Designing a minibinder for trafficking protein particle complex subunit 3

Our target is mouse trafficking protein particle complex subunit 3.

Target sequence: MSRQANRGTESKKMSSELFTLTYGALVTQLCKDYENDEDVNKQLDRMGYNIGVRLIEDFLARSNVGRCHDFRETADVIAKVAFKMYLGITPSITNWSPAGDEFSLILENNPLVDFVELPDNHSALIYSNLLCGVLRGALEMVQMAVEAKFVQDTLKGDGVTEIRMRFIRRIEDNLPAGEE

Starting binder sequence: SNERLKKLTQQIYEELKKILKSPDIVKELEKVKNDPDAFMAKAMVLGRSEDLSAEEIVKALKRIMAQQ

Modelled complex:
């Protein structure tokens, strides 16, 4: 329950939630189909990866974003363009590592979890783990190998929701390393 | 495992068909209802344009879960 008098913003936010509904049904059914949260987390990551590979074509076509030249520019595009386009939010970018190869996305609100209460018996579930897969798959298609993982989650009682991003390497000729 | 995800996606599609107001969105989702990854990608691309209320979302989720 909100102490804020005007709730009109929340109503309009909810009117664009086709993906959020679909995602909730997916997670709920996976929790019934798999015995443990770790397997659900793996399925969400795998699906996210395959979604990300497909999504990048739509993103490049609709965003008119040019080639990103480094990881800092990539972080800005992710937070200010990609998350806005698909989830209607603009995460904050914080906590850059000294080498510039890690940063955090801070989500003040996560629309995927607007209708979710996590049962006590799913303490290891990473409900939004699909997002980490999407980031990894989409960035791989633009020749960036990255790691993405949740390090804080408001569904688990944390103060914010946080995804940690780490640059691994650039993919020079669109082949897996070591296969030439 | 892929058969379970395929069946889930088809179930999700059938419930979304009942509440979506845009025939064009329904047609786009129908094209991919048998491919879970493609379905979720299409839903993400199309979802920002659909006018769904919180009440409709909750009702659809409950119906999907009741079909267990």

Every structure and outcome here is a prediction, with no measurement behind it.

1. Mutating leucine 16 to histidine and valine 45 to aspartate renders the binder far less potent in predicted binding. In helix 1, His16 keeps leucine's contact with target Leu18 and adds a hydrogen bond to target Thr22. In helix 3, Val45 rests against target Asp58, whereas Asp45 puts like charges together there while pairing with target Arg62. The pose shifts. Losing nonpolar side chains may be the cost, but we cannot separate the mutations. The starting binder remains the current lead.

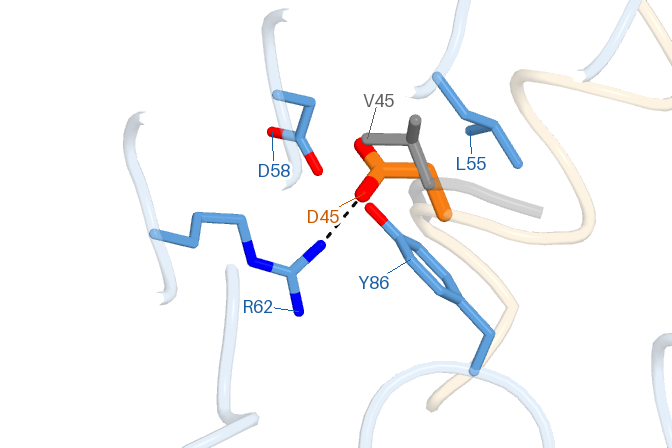
Valine 45 (gray) to aspartate (orange), with target Leu55, Asp58, Arg62 and Tyr86 in blue. These views use one predicted model apiece and draw its polar contacts as dashes; a bond that most other predictions lack is treated as absent in the text.

2. The design bearing glutamate 50 to asparagine is predicted to perform like the current lead. Either loop residue only grazes the target around Leu18, which probably explains why removing the charge matters so little. Ties are not carried forward.

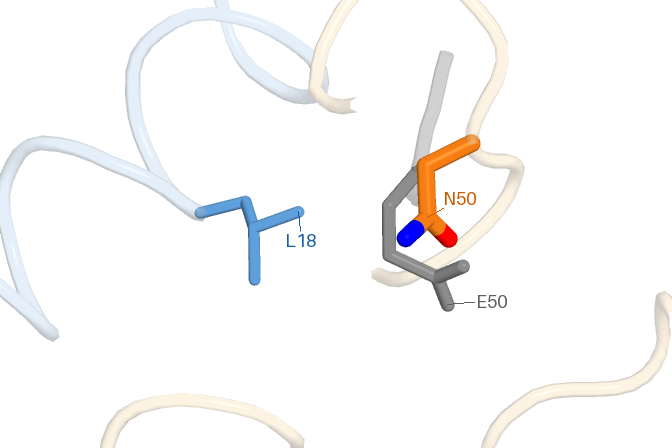
Glutamate 50 to asparagine, near target Leu18.

3. With alanine 43 mutated to tryptophan, the binder is expected to hold the target about as before. In helix 3, alanine touches target Phe19, and the indole extends to Leu18 and Thr22 as well. However, the pose shifts and binder Ile57 leaves target Leu21, so gains and losses may cancel.

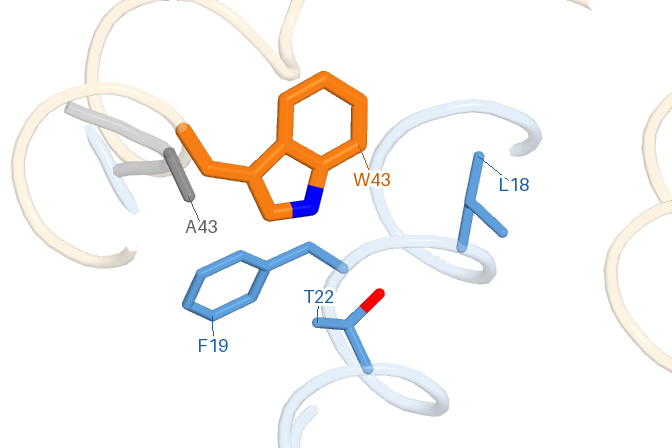
Alanine 43 to tryptophan, with target Leu18, Phe19 and Thr22.

4. On this prediction, methionine 44 to tyrosine with glycine 47 to methionine would make binding much weaker. Both sit in helix 3. Met44 lies against target Phe19, Leu55 and Tyr86; tyrosine loses Leu55, though it hydrogen-bonds to the Tyr86 backbone. Binder Met47 presses on target Leu18, which glycine only brushes. The pose moves, suggesting that the combined bulk fits poorly.

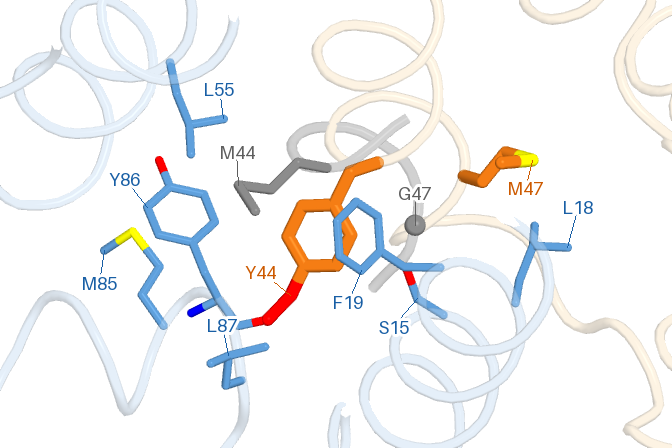
Methionine 44 to tyrosine and glycine 47 to methionine, with target Leu18, Phe19, Leu55 and Tyr86.

5. Introducing glutamine 68 to tryptophan decreases predicted affinity. The binder's last residue leaves target Lys32 for Val27, Thr28, Cys31, Leu118 and Pro119. Meanwhile, binder Arg4 loses its salt bridge to target Asp33, and binder Ile12 leaves target Thr22. Reaching the new patch may come at the expense of helix 1.

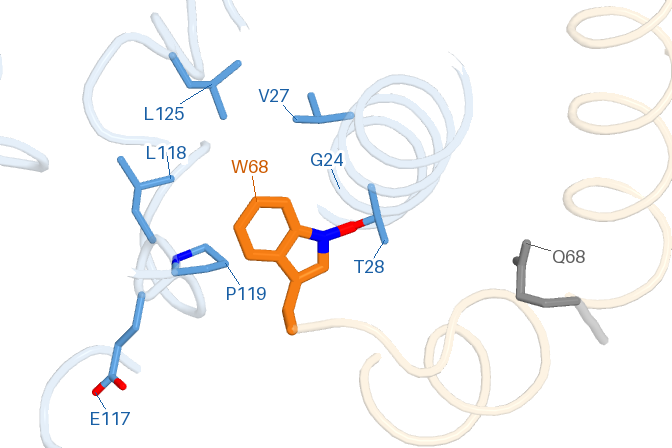
Glutamine 68 to tryptophan near target Val27, Thr28, Leu118 and Pro119, with the old binder overlaid on the new pose.

6. The design bearing serine 1 to glycine and alanine 54 to aspartate roughly matches the current lead in computed binding. Neither residue at position 1 has a steady partner. In helix 4, Asp54 exchanges alanine's contact with target Phe115 for Glu17 and a hydrogen bond to Ser15, apparently an even trade.

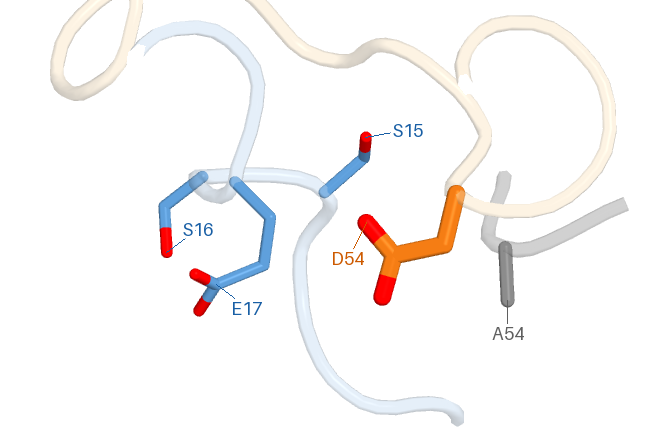
Alanine 54 to aspartate near target Ser15, Ser16 and Glu17, with the old binder overlaid on the new pose.

7. Once we mutate serine 1 to leucine, the modelled binder holds on about as tightly as before. The previously unengaged terminus now lies against target Asp33 and Tyr34. But the pose shifts, and binder Ile12 and Phe39 leave target Thr22, perhaps offsetting that gain.

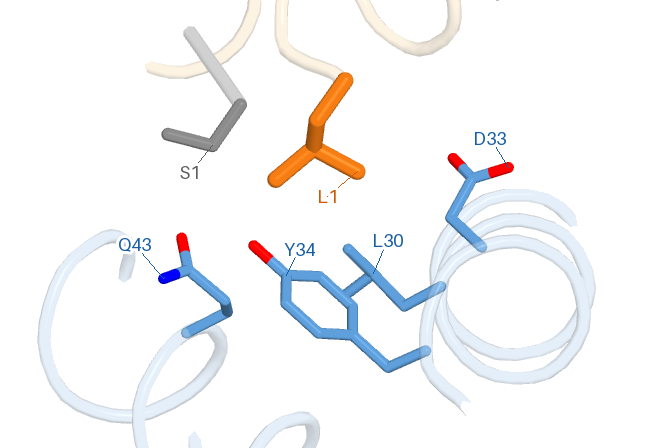
Serine 1 to leucine, with target Leu30, Asp33 and Tyr34.

8. Phenylalanine 39 to arginine with methionine 65 to tyrosine would, by this prediction, make binding far weaker. In the current lead, Phe39 in helix 3 meets target Thr22, and Met65 in helix 4 meets target Thr28. The new design cannot be placed reliably on the target, so contacts offer no explanation. Replacing an aromatic ring with a charge could disturb packing, but that is conjecture.

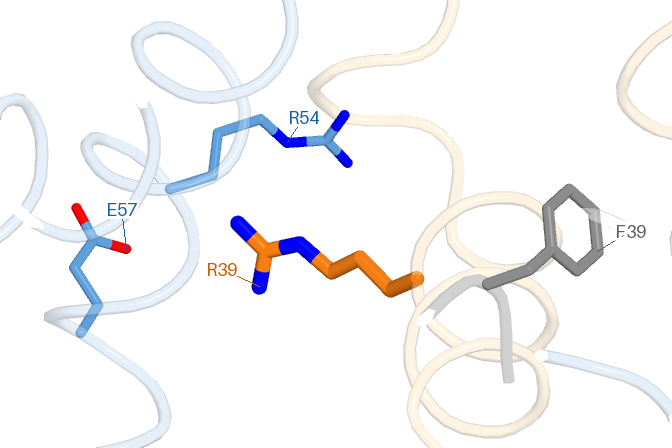
Phenylalanine 39 to arginine with target Arg54 and Glu57, the old binder overlaid on the new pose.

9. Introducing methionine 40 to leucine and arginine 48 to lysine increases predicted affinity, and this design becomes the current lead. In helix 3, Leu40 occupies methionine's largely hydrophobic site among target Phe19, Thr22, Tyr23, Leu26 and Ile51, while position 48 stays peripheral. Binder Leu5 also reaches target Met47. The less flexible leucine may suit the site better, but neither mutation is tested alone.

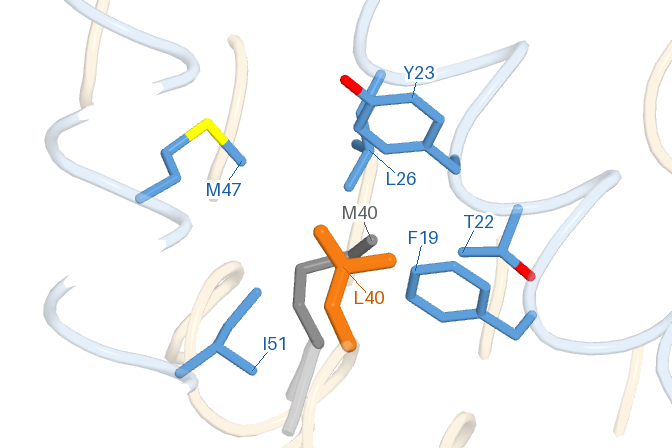
Methionine 40 to leucine, among target Phe19, Thr22, Tyr23, Leu26 and Ile51.

10. Valine 45 to glutamate renders the binder neither more nor less potent in the prediction. Glutamate still touches target Asp58 and adds Leu55, so extra packing may balance the charge repulsion. Notice that a negative charge is tolerated here, which cautions against blaming the first design's result on charge alone.

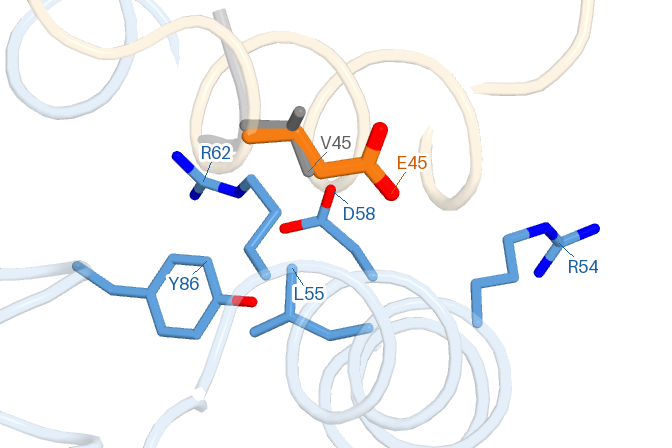
Valine 45 to glutamate, with target Leu55, Asp58 and Arg62.

11. The design bearing alanine 41 to phenylalanine is computed to perform like the current lead. This helix 3 position keeps its contacts with target Ile51 and Arg54 and adds Leu55. Nearby, binder Ala38 leaves target Arg54 and binder Ala43 leaves target Phe19, so the ring seems to gain what its neighbours lose.

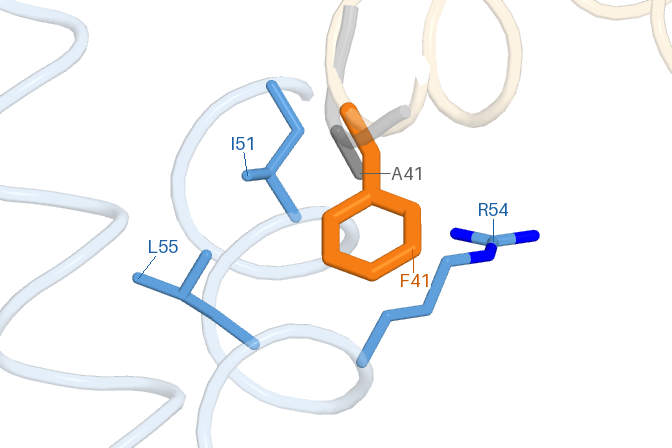
Alanine 41 to phenylalanine, with target Ile51, Arg54 and Leu55.

12. With leucine 61 mutated to methionine, the binder is expected to bind much as before. Both side chains reach from helix 4 to target Leu21, and either seems to supply enough nonpolar surface.

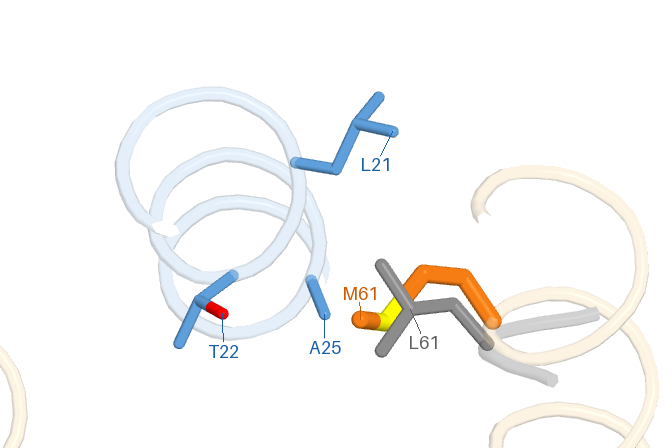
Leucine 61 to methionine, with target Leu21, Thr22 and Ala25.

13. On this prediction, serine 1 to isoleucine would make binding weaker. In the current lead, Ser1 now touches target Asp33 and hydrogen-bonds to Tyr34. Isoleucine keeps those neighbours but loses the bond, and binder Leu5 parts from target Leu26 and Met47. Glycine and leucine may be tolerated in the starting binder because serine has no steady bond to lose there.

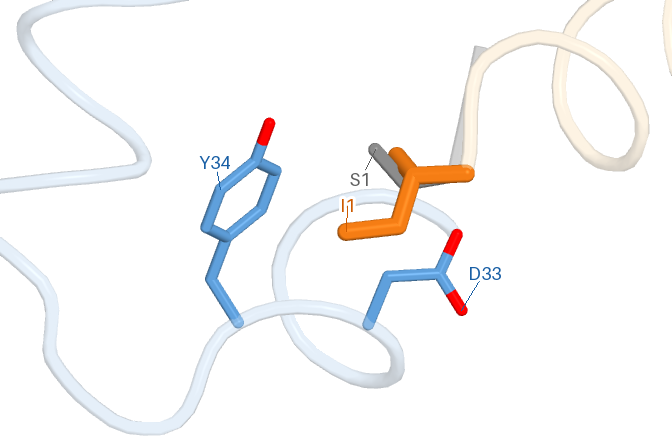
Serine 1 to isoleucine, beside target Asp33 and Tyr34.

14. Introducing leucine 16 to tyrosine, alanine 43 to leucine and alanine 54 to methionine raises predicted affinity, and all three enter the current lead. Tyr16 retains target Leu18 and hydrogen-bonds to Thr22. Leu43 adds target Thr22 to alanine's contacts with Leu18 and Phe19. Met54 keeps target Phe115 but loses Glu17. Fuller coverage around target Thr22 is a plausible reason, though the credit belongs to the set.

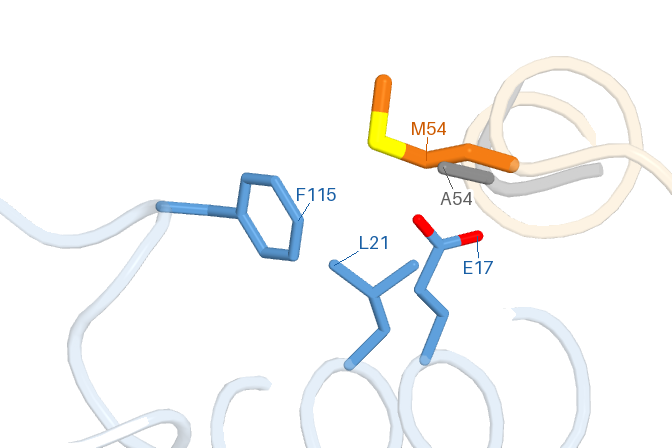
Alanine 54 to methionine, with target Glu17, Leu21 and Phe115.

15. Isoleucine 12 to tyrosine, proline 36 to tryptophan and glutamate 50 to tryptophan render the modelled binder far less potent. Tyr12 retains target Thr22. Trp36 in helix 3 reaches target Leu26 and Met47, and Trp50 reaches target Ser15 and Leu18, where their predecessors make little or no contact. Yet binder Leu5 loses target Leu26 and Gln29, and binder Arg4 no longer rests on target Asp33. Together, the rings may crowd helix 1 away.

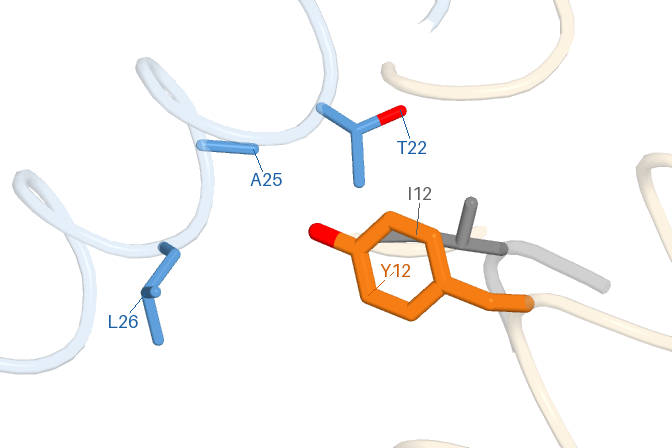
Isoleucine 12 to tyrosine, with target Thr22, Ala25 and Leu26.

16. The design bearing alanine 38 to leucine and methionine 65 to leucine is predicted to perform like the current lead. In helix 3, Leu38 stays against target Arg54, while Leu65 trades target Thr28 for Ala25. Binder Asp35 loses its salt bridge to target Arg54 without evident net cost, so that pairing may be dispensable.

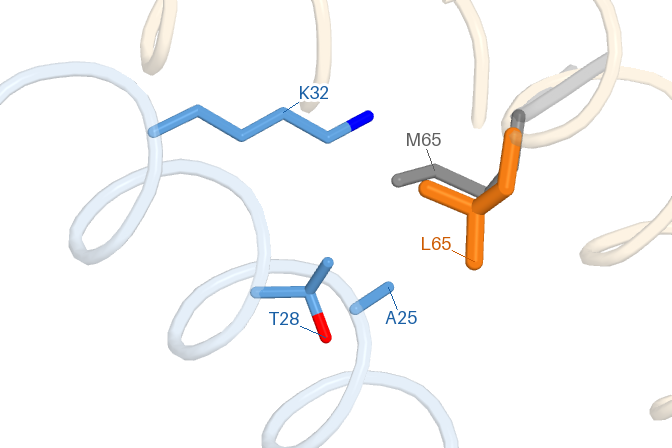
Methionine 65 to leucine, with target Ala25, Thr28 and Lys32.

17. Once we mutate methionine 54 to valine, the binder is predicted to bind slightly more tightly, and valine joins the current lead. It keeps target Phe115 and regains Glu17. A compact hydrophobic side chain may fit this spot a little better than a long, flexible one.

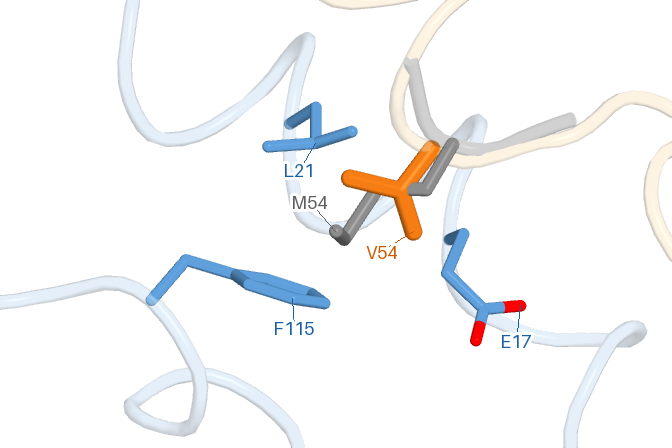
Methionine 54 to valine, with target Glu17, Leu21 and Phe115.

18. Leucine 40 to phenylalanine would make predicted binding slightly weaker. The ring keeps target Phe19, Thr22 and Leu26 but loses Tyr23 and Ile51, which both leucine and methionine reach. The site's shape appears to favor an aliphatic chain over a flat ring.

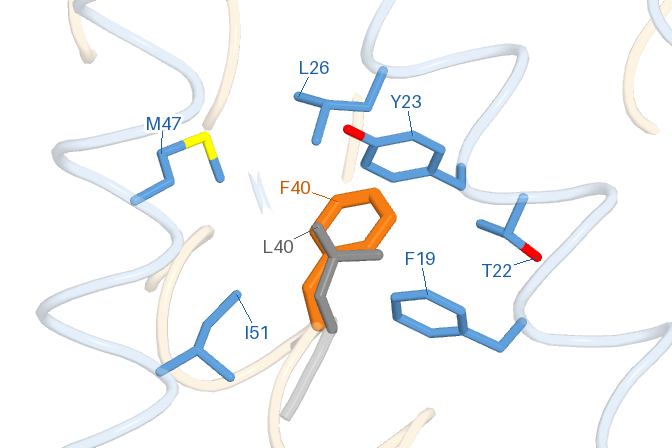
Leucine 40 to phenylalanine, among target Phe19, Thr22, Tyr23, Leu26 and Ile51.

19. Introducing tyrosine 16 to leucine and leucine 52 to alanine decreases computed affinity. Leu16 still meets target Leu18 but cannot make tyrosine's hydrogen bond to Thr22. Loop position 52 only skims the target either way. This fits a useful role for Tyr16, although trimming Leu52 could also matter. Histidine bonds to the same threonine in a much poorer design, so the bond alone guarantees nothing.

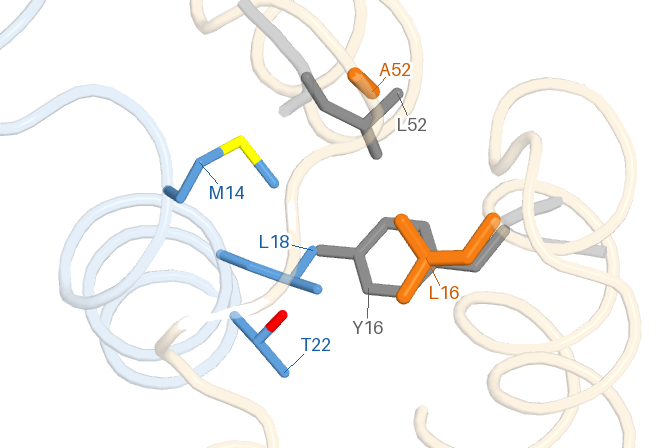
Tyrosine 16 to leucine and leucine 52 to alanine, with target Met14, Leu18 and Thr22.

The best overall is design 17, which carries Tyr16, Leu40, Leu43, Lys48 and Val54. It is predicted to bind far better than the starting binder, and its interface is modelled with confidence.

Final binder sequence: SNERLKKLTQQIYEEYKKILKSPDIVKELEKVKNDPDAFLAKLMVLGKSEDLSVEEIVKALKRIMAQQ

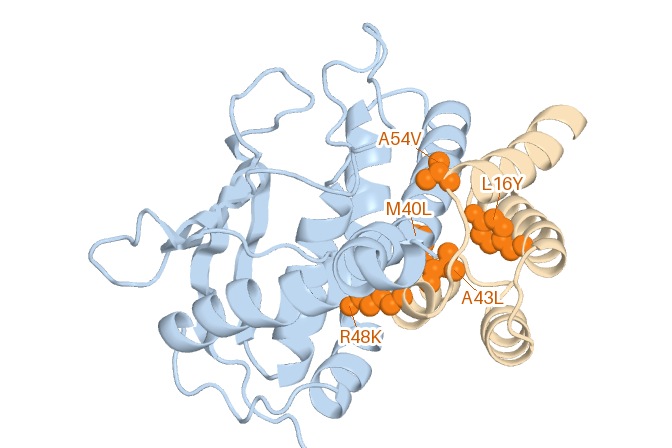
The final complex, with the target pale blue, the binder pale orange and side chains that differ from the start as orange spheres.

So what does this target want? The predictions favor nonpolar coverage of its helical face from Leu18 to Leu26, with the binder's helix 3 at the centre. There, binder position 40 does best in designs with leucine, which also reaches target Ile51. Binder Leu43 covers target Leu18, Phe19 and Thr22, and the flexible binder Met44 spans target Phe19, Leu55 and Tyr86. Binder Met44 and Phe39 look worth keeping, although each is replaced only alongside another mutation.

On the flanks, the favored binder uses aliphatic Leu5, Leu8 and Ile12 in helix 1, together with Tyr16, whose ring and hydroxyl suit target Leu18 and Thr22. In helix 4, binder Ile57, Val58 and Leu61 gather around target Leu21, and compact Val54 meets target Phe115. That valine's slight edge over methionine is the only gain traced to a single mutation. Charges pair up around this core: binder Arg4, Asp35 and Asp37 with target Asp33, Arg54 and Arg46, respectively.

The predictions disfavor making binder positions 16 and 45 histidine and aspartate together, adding several bulky residues at once, placing tryptophan at position 68, and giving up the Ser1 hydrogen bond where it forms. Larger side chains often find new contacts here while others are lost, so judge each mutation by what happens across the whole interface.